Nanobody mutations against a pyruvate dehydrogenase component

The binder covers a surface of strands and loops, where small hydrophobic side chains lie among acidic and basic ones. The target is a sequence from a bacterial dihydrolipoyllysine-residue acetyltransferase, part of the pyruvate dehydrogenase complex. All structures and outcomes are computed, and none is confirmed by experiment.

Target: MTKEITLPRLGETMEEGKISKWIIKEGDSFARGQIIAEIETDKTTVELPALEDGTLKKIVAPEGQDTKVGEVIALVE

Starting nanobody: DVQLQASGGGSVQAGGSLRLSCVASQNLDDFYVLGWYRQVPGSQRERVALIVDDVTSYAGSVEGRFTISRDNAKNSIYLQMNNLKPEDSAVYYCRARGSRAYWGQGTQVTVSS

Co-folded model of the target and the binder:
């Protein structure tokens, strides 16, 4: 089943973030807790861990693109 | 500027089908993700279906009943809605997201018992 990863709120007042780097690529498997992306916020860069095991099917939010909290950033299985 | 024109809504009895269409004013490949959302008055817009290239994703409440598709030659996005239920009644909006997000004006779907 295809599931969605959304951009979580990573700071108290965060409304937008930017994927500065995707650590994994489409087709890669990952484990719960594995760092899958770096997120640039207005104050700092934060690592994004996976919440479940999975496989990255599609990157939705490309690197460098401002993305609002709650928007889908990836499709996974 | 990008314009999205949604159509195909209407009234149907439970168990029926409808096909929504959404025509974009430019090539669909200019966007990172295409989708359909819906909104019942008094609630937030909810995501119904997304398509990225050939990969699709659905809200659990519609999986197995709804199908999103695209036709790049017609700059069009579709939502085939089968086995409709009264709880599917809503205004349906298409959305295209690239550097900005663009919304259609919506099309009403009403499903009666």
């Amino acid at each position: 089943m295809t599931k969605e990863i959304t951009l979580p709120r990573l700071g108290e007042t965060m409304e937008e973030g930017k994927i500065s780097k995707w650590i994994i690529k489409e087709g890669d498997s990952f484990a719960r807790g594995q760092i899958i992306a770096e997120i640039e916020t207005d104050k700092t860069t934060v690592e994004l861990p996976a919440l479940e095991d999975g496989t990255l099917k599609k990157i939705v939010a490309p690197e460098g693109q401002d993305t609002k909290v709650g928007e889908v950033i990836a499709l996974v299985e | 500027d990008v314009q999205l024109q949604a159509s195909g809504g209407g009234s149907v009895q439970a168990g029926g089908s409808l096909r929504l269409s959404c025509v974009a004013s430019q090539n669909l490949d200019d966007f990172y993700v295409l989708g359909w959302y819906r909104q019942v008055p008094g609630s937030q817009r909810e995501r119904v279906a997304l398509i990225v290239d050939d990969v699709t994703s659905y809200a659990g409440s519609v999986e197995g009943r709804f199908t999103i598709s695209r036709d790049n030659a017609k700059n069009s996005i579709y939502l085939q809605m089968n086995n409709l239920k009264p709880e599917d009644s809503a205004v349906y909006y298409c959305r295209a997201r690239g550097s900005r997000a663009y919304w259609g004006q919506g099309t009403q779907v009403t499903v009666s018992s």

Numbering runs sequentially along each chain and follows no antibody scheme. Mutations are always in the binder, and target residues are marked as such. Each variant is built on the reference, the best design so far, which changes only when a variant beats it.

Problem. Y32 in CDR1 lies against target P62 and hydrogen-bonds to target Q65, while R100 in CDR3 has no lasting contact. What is the predicted effect on binding of Y to K at position 32 with R to N at 100?

Solution. Negative. K32 meets target V60 instead, and V33 loses that contact. Giving up the ring and its hydrogen bond is the likely cost.

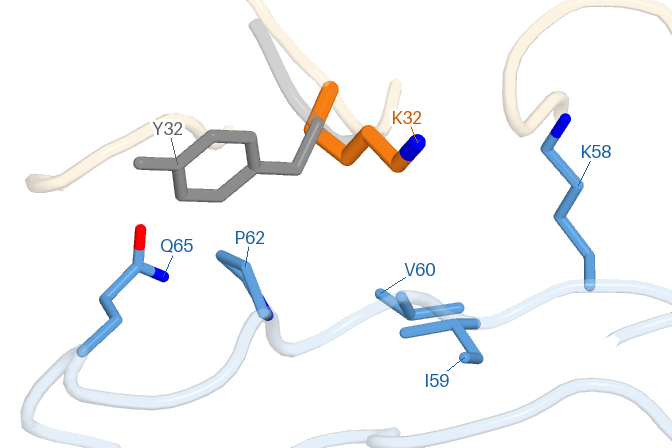
Y to K at position 32 near target V60, P62 and Q65, with the old side chain gray, the new one orange and target residues blue. These views use one predicted model apiece and draw its polar contacts as dashes; some don't hold up in repeat predictions, and the text doesn't count them.

Problem. In CDR2, D53 forms a salt bridge with target K58, and S57 hydrogen-bonds to target E4. R97 in CDR3 pairs with target E71 and bonds to the backbone of target V72. How should D to S at position 53, S to L at 57 and R to K at 97 rank in predicted binding?

Solution. Far below the reference, with no reliable bound structure. Serine lacks the charge, leucine cannot hydrogen-bond through its side chain, and lysine offers fewer bonding directions than arginine. Any of these could matter.

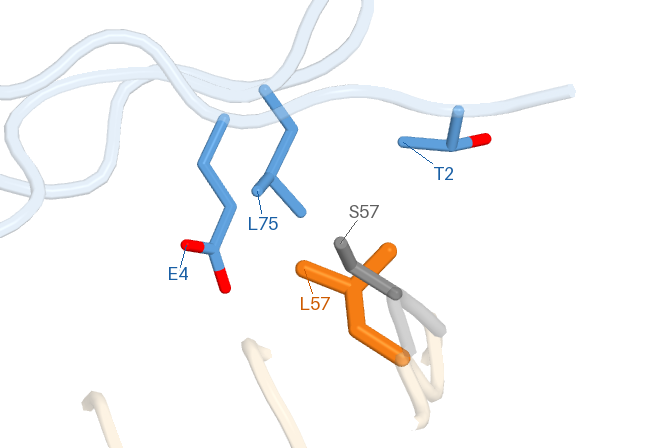
S to L at position 57, with target T2, E4 and L75.

Problem. In CDR2, L50 rests against target E4 and V72, and V52 against target K58 and L75. True or false: L to Y at position 50 with V to T at 52 weakens predicted binding.

Solution. True, and greatly; the binder cannot be placed with confidence. A bulky ring and added hydroxyls may fit this largely hydrophobic patch poorly.

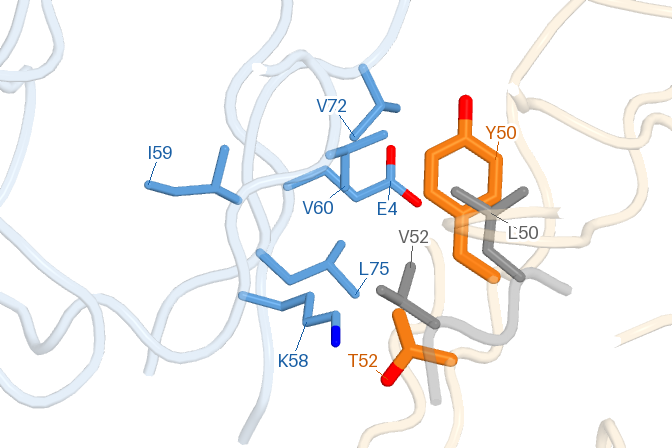
L to Y at position 50 and V to T at 52, with target E4, K58, V72 and L75.

Problem. In CDR3, S99 grazes target Q65, and R100 has no regular partner. What is the predicted effect of S to A at position 99 with R to N at 100?

Solution. Positive, and this becomes the reference. A99 still only grazes target Q65 and N100 finds no partner, so contacts do not explain the gain.

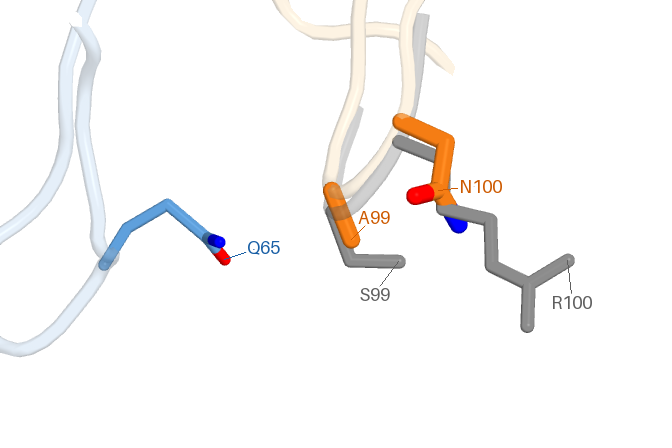
S to A at position 99 and R to N at 100, with target Q65.

Problem. Y32 meets target P62 and Q65, and L50 meets target E4 and V72. Where does Y to A at position 32 with L to H at 50 rank in predicted binding?

Solution. Far below the reference, without a dependable binding arrangement. Alanine removes the ring and histidine brings polarity beside a target valine, so two contact areas probably suffer together.

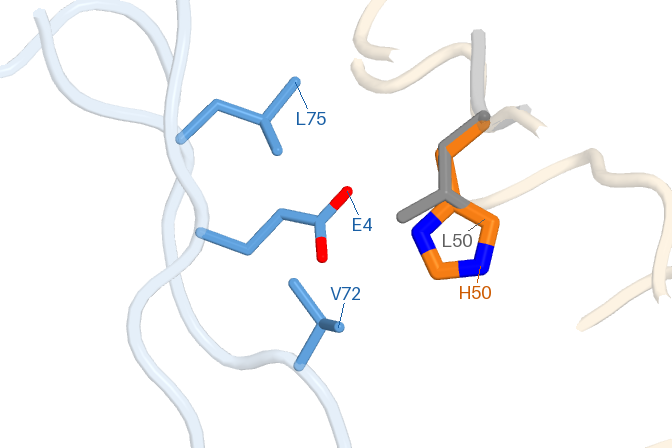
L to H at position 50, overlaid on the reference pose, with target E4, V72 and L75.

Problem. V33 in CDR1 sits against target V60. True or false: V to L at position 33 weakens predicted binding.

Solution. True, by a wide margin, and no trustworthy complex emerges. Leucine is also hydrophobic, so its different shape may be the difficulty in this setting.

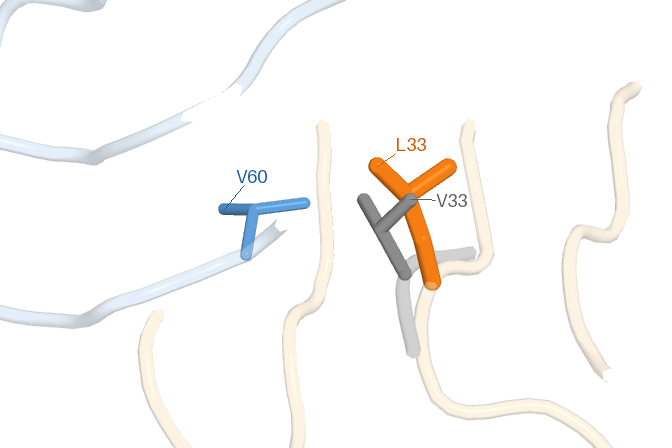
V to L at position 33, with target V60.

Problem. In CDR3, G98 and N100 make no consistent contact, and A99 brushes target Q65. What is the predicted effect of G to S at position 98, A to S at 99 and N to R at 100?

Solution. Negative. Both serines only skim target Q65, and R100 stays unpaired. The variant undoes the earlier favorable pair, which may account for the decline.

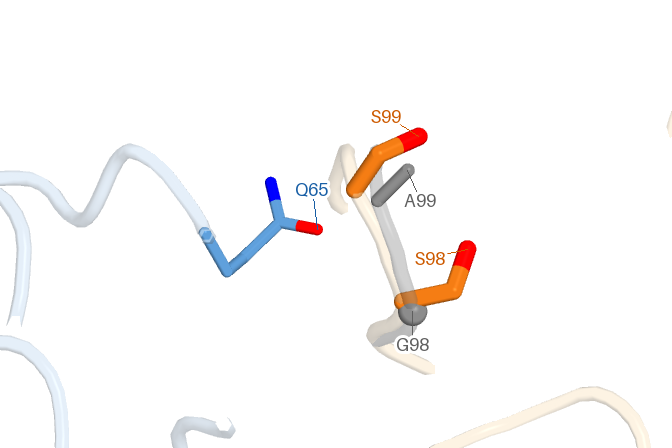
G to S at position 98 and A to S at 99, with target Q65.

Problem. S57 contacts target T2 and E4, R95 in CDR3 forms a salt bridge with target E71, and A99 brushes target Q65. How should S to T at position 57, R to Y at 95 and A to P at 99 rank in predicted binding?

Solution. Far below the reference, and the binder's placement is uncertain. Tyrosine cannot replace the charge pair, though proline could also distort CDR3.

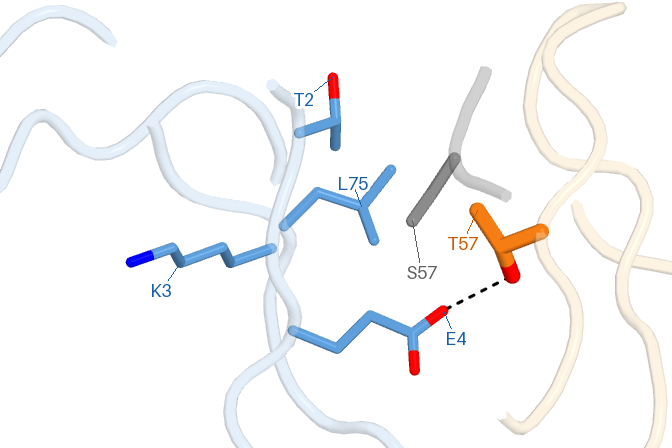
S to T at position 57, with target T2, E4 and L75.

Problem. Y32 meets target P62 and Q65, V33 meets target V60, and G98 has no partner. True or false: Y to I at position 32, V to L at 33 and G to S at 98 weaken predicted binding.

Solution. True. I32 touches target V60 and P62 without the hydrogen bond, L33 reaches target V60 and V72, and A99 settles against target Q65. However, L50 loses target V72 and S57 loses packing with target E4, suggesting a shifted fit. Leucine at 33 can thus be accommodated in some combinations.

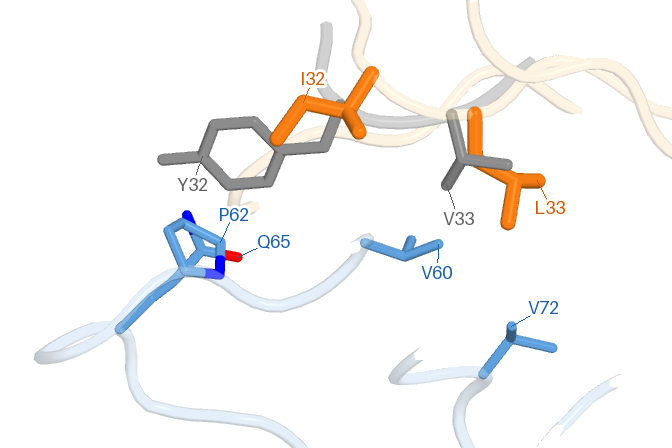
Y to I at position 32 and V to L at 33, with target V60, P62, Q65 and V72.

Problem. The reference still has V33 against target V60. What is the predicted effect of V to E at position 33?

Solution. Positive, giving a new reference. E33 keeps the contact, presumably through its methylene groups, and V52 now touches target V60 too, while Y32 loses its hydrogen bond to target Q65. This mutation alone earns the gain, but with no new salt bridge the reason is unclear.

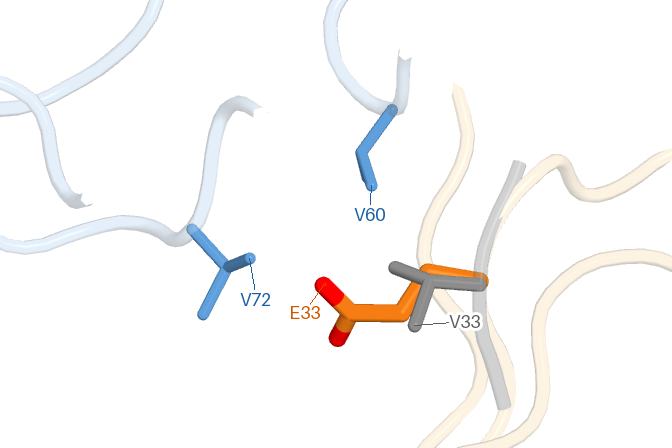
V to E at position 33, with target V60 and V72.

Problem. Y32 now lies on target V60 and P62, E33 on target V60, and S57 on target T2 and E4. Where do Y to I at position 32, E to V at 33 and S to A at 57 rank in predicted binding?

Solution. Below the reference. I32 and V33 keep those contacts, A57 retains only target T2, and V52 loses target V60. Reversing the favorable glutamate mutation plausibly contributes.

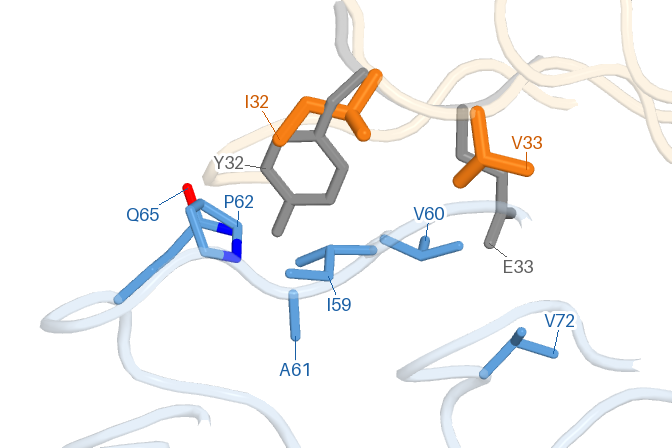
Y to I at position 32 and E to V at 33, with target V60, P62, Q65 and V72.

Problem. Y32 covers target V60 and P62, D53 pairs with target K58, and R97 with target E71. True or false: Y to I at position 32, D to W at 53 and R to Y at 97 weaken predicted binding.

Solution. True, severely, leaving no credible docked structure. Other variants with I32 do dock, so suspicion falls on replacing both salt-bridging residues with uncharged rings.

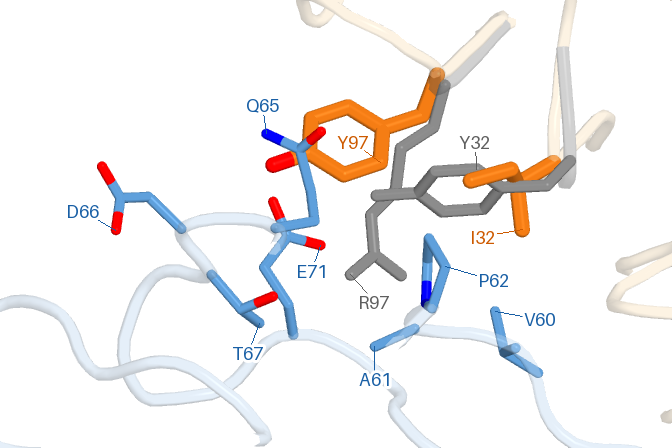
R to Y at position 97 and Y to I at 32, overlaid on the reference pose, with target V60, P62, Q65 and E71.

Problem. V52 contacts target K58, V60 and L75, while S57 touches target T2 and hydrogen-bonds to target E4. What is the predicted effect of V to A at position 52 with S to A at 57?

Solution. Positive, and both are carried forward. A52 only skims its neighbors and A57 keeps just target T2, but L50 gains target L75 and V55 gains target K57. Smaller side chains may let CDR2 settle more favorably, outweighing the lost hydrogen bond.

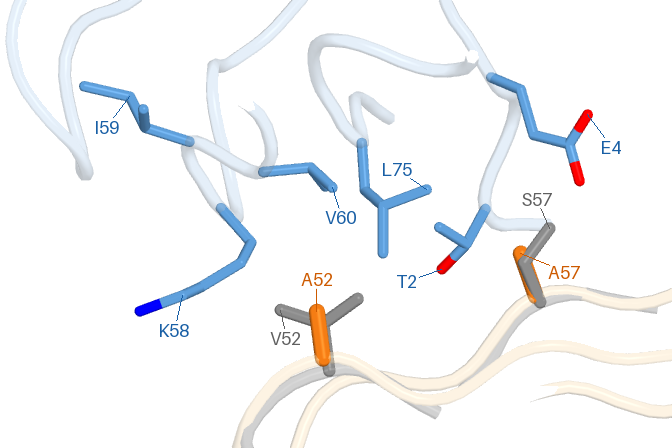
V to A at position 52 and S to A at 57, with target T2, E4, K58, V60 and L75.

Problem. A52 skims target K58, V60 and L75, D53 pairs with target K58, and V55 meets target K57, K58 and L75. How should A to P at position 52, D to K at 53 and V to I at 55 rank in predicted binding?

Solution. Far below the reference, with no convincing placement. Lysine at 53 would face a like charge on target K58, and proline may bend CDR2 unfavorably.

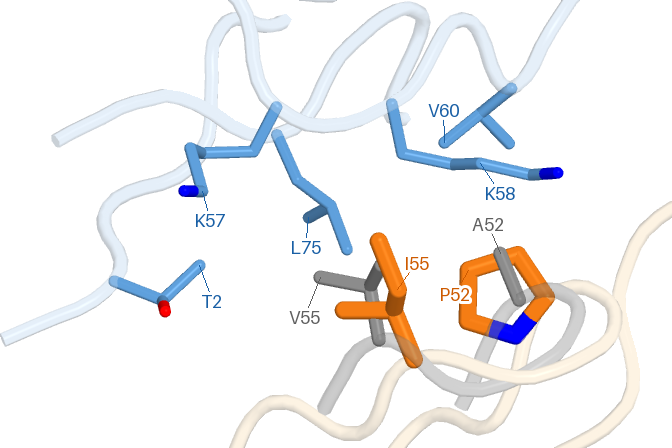
A to P at position 52 and V to I at 55, with target K57, K58, V60 and L75.

Problem. D29 in CDR1 makes no lasting target contact. True or false: D to S at position 29 weakens predicted binding.

Solution. False; it barely shifts, and the reference stays. S29 is likewise unengaged, which probably explains the tolerance. In the framework, E63 gains contact with target M1 and R47 loses packing with target E4.

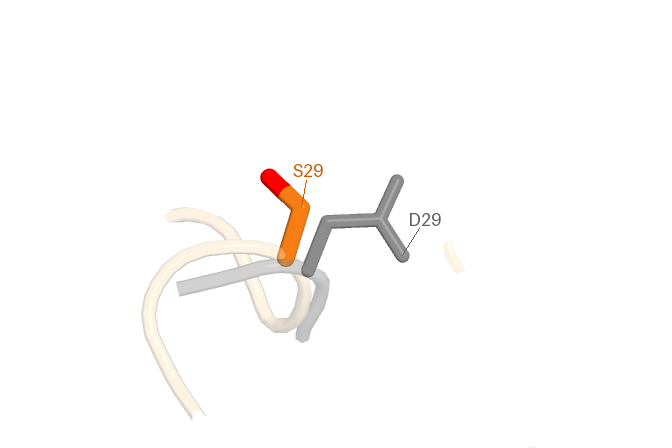
D to S at position 29, with no target residue near enough to draw.

Problem. L34 in CDR1 and G98 have no regular partners, and T56 in CDR2 grazes target T2. What is the predicted effect of L to M at position 34, T to S at 56 and G to S at 98?

Solution. Positive, so this becomes the reference. None adds a contact itself, but Y32 regains its hydrogen bond to target Q65 and E63 touches target M1. Meanwhile L50 loses target E4, V55 loses target K57, and E33 approaches the like charge of target E71. The benefit is probably indirect and cannot be assigned to one mutation.

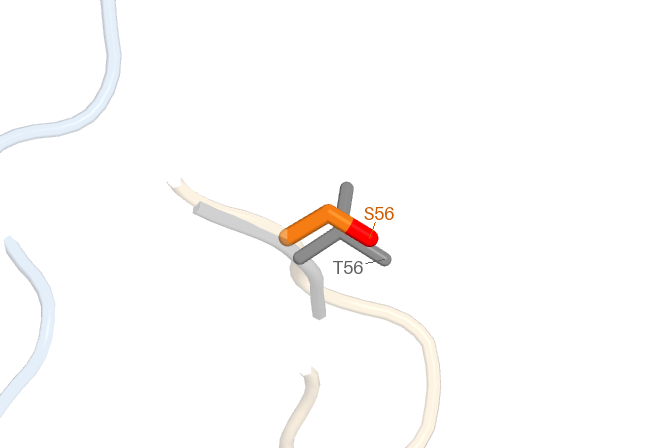
T to S at position 56, with no target residue near enough to draw.

Problem. A52 skims target K58, V60 and L75, A57 touches target T2, and A99 brushes target Q65. Where do A to V at position 52, A to S at 57 and A to S at 99 rank in predicted binding?

Solution. Below the reference. V52 presses on its neighbors again, S57 recovers its hydrogen bond to target E4, and V55 regains target K57, but L50 loses target L75. Added contacts need not help, and leucine packing may matter more here.

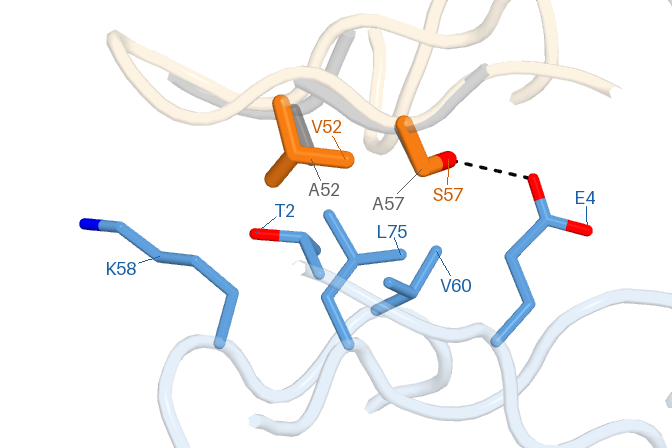
A to V at position 52 and A to S at 57, with target T2, E4, K58, V60 and L75.

Problem. E33 touches target V60 and lies near target E71, the salt-bridge partner of R95. True or false: E to M at position 33 with R to Y at 95 weakens predicted binding.

Solution. True, and markedly; no reliable complex results. Any relief of repulsion is apparently outweighed. Both variants with Y95 fare this way, implicating the lost salt bridge, though neither isolates it.

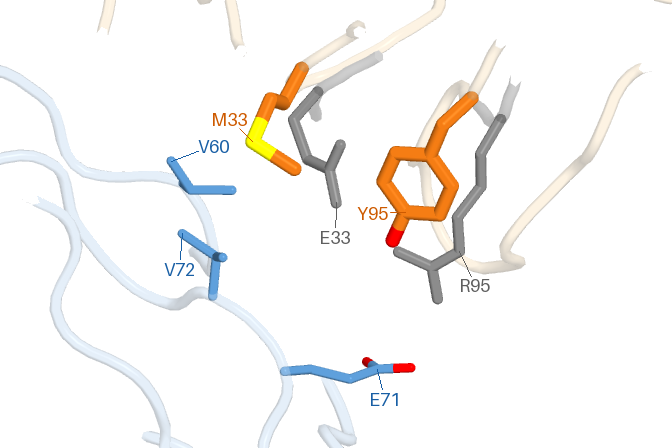
E to M at position 33 and R to Y at 95, with target V60, E71 and V72.

The best design carries E33, M34, A52, S56, A57, S98, A99 and N100. Its predicted binding is far better than the starting nanobody's, and its interface is modelled with confidence.

Final nanobody: DVQLQASGGGSVQAGGSLRLSCVASQNLDDFYEMGWYRQVPGSQRERVALIADDVSAYAGSVEGRFTISRDNAKNSIYLQMNNLKPEDSAVYYCRARSANAYWGQGTQVTVSS

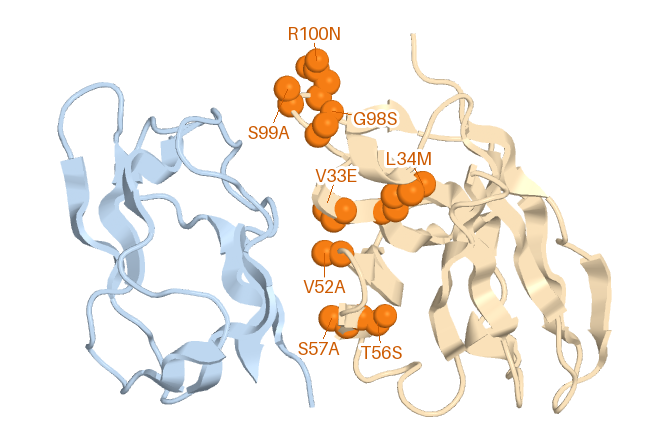
The final complex, with the target pale blue, the binder pale orange and side chains that differ from the start as orange spheres.

The predictions favor complementary charges around a snug hydrophobic patch: R95 and R97 facing target E71, D53 facing target K58, and framework R47, never varied, facing target E4. They favor tyrosine at 32 over target V60, P62 and Q65, glutamate at 33 against target V60, and aliphatic L50 and V55 meeting target L75, with L50 also on target V72. Alanines at 52 and 57 are preferred as a pair, as are A99 and N100. The predictions disfavor variants that remove or reverse the salt-bridging charges, put a ring at 50, or introduce proline at 52 or 99, although each of these comes with other mutations.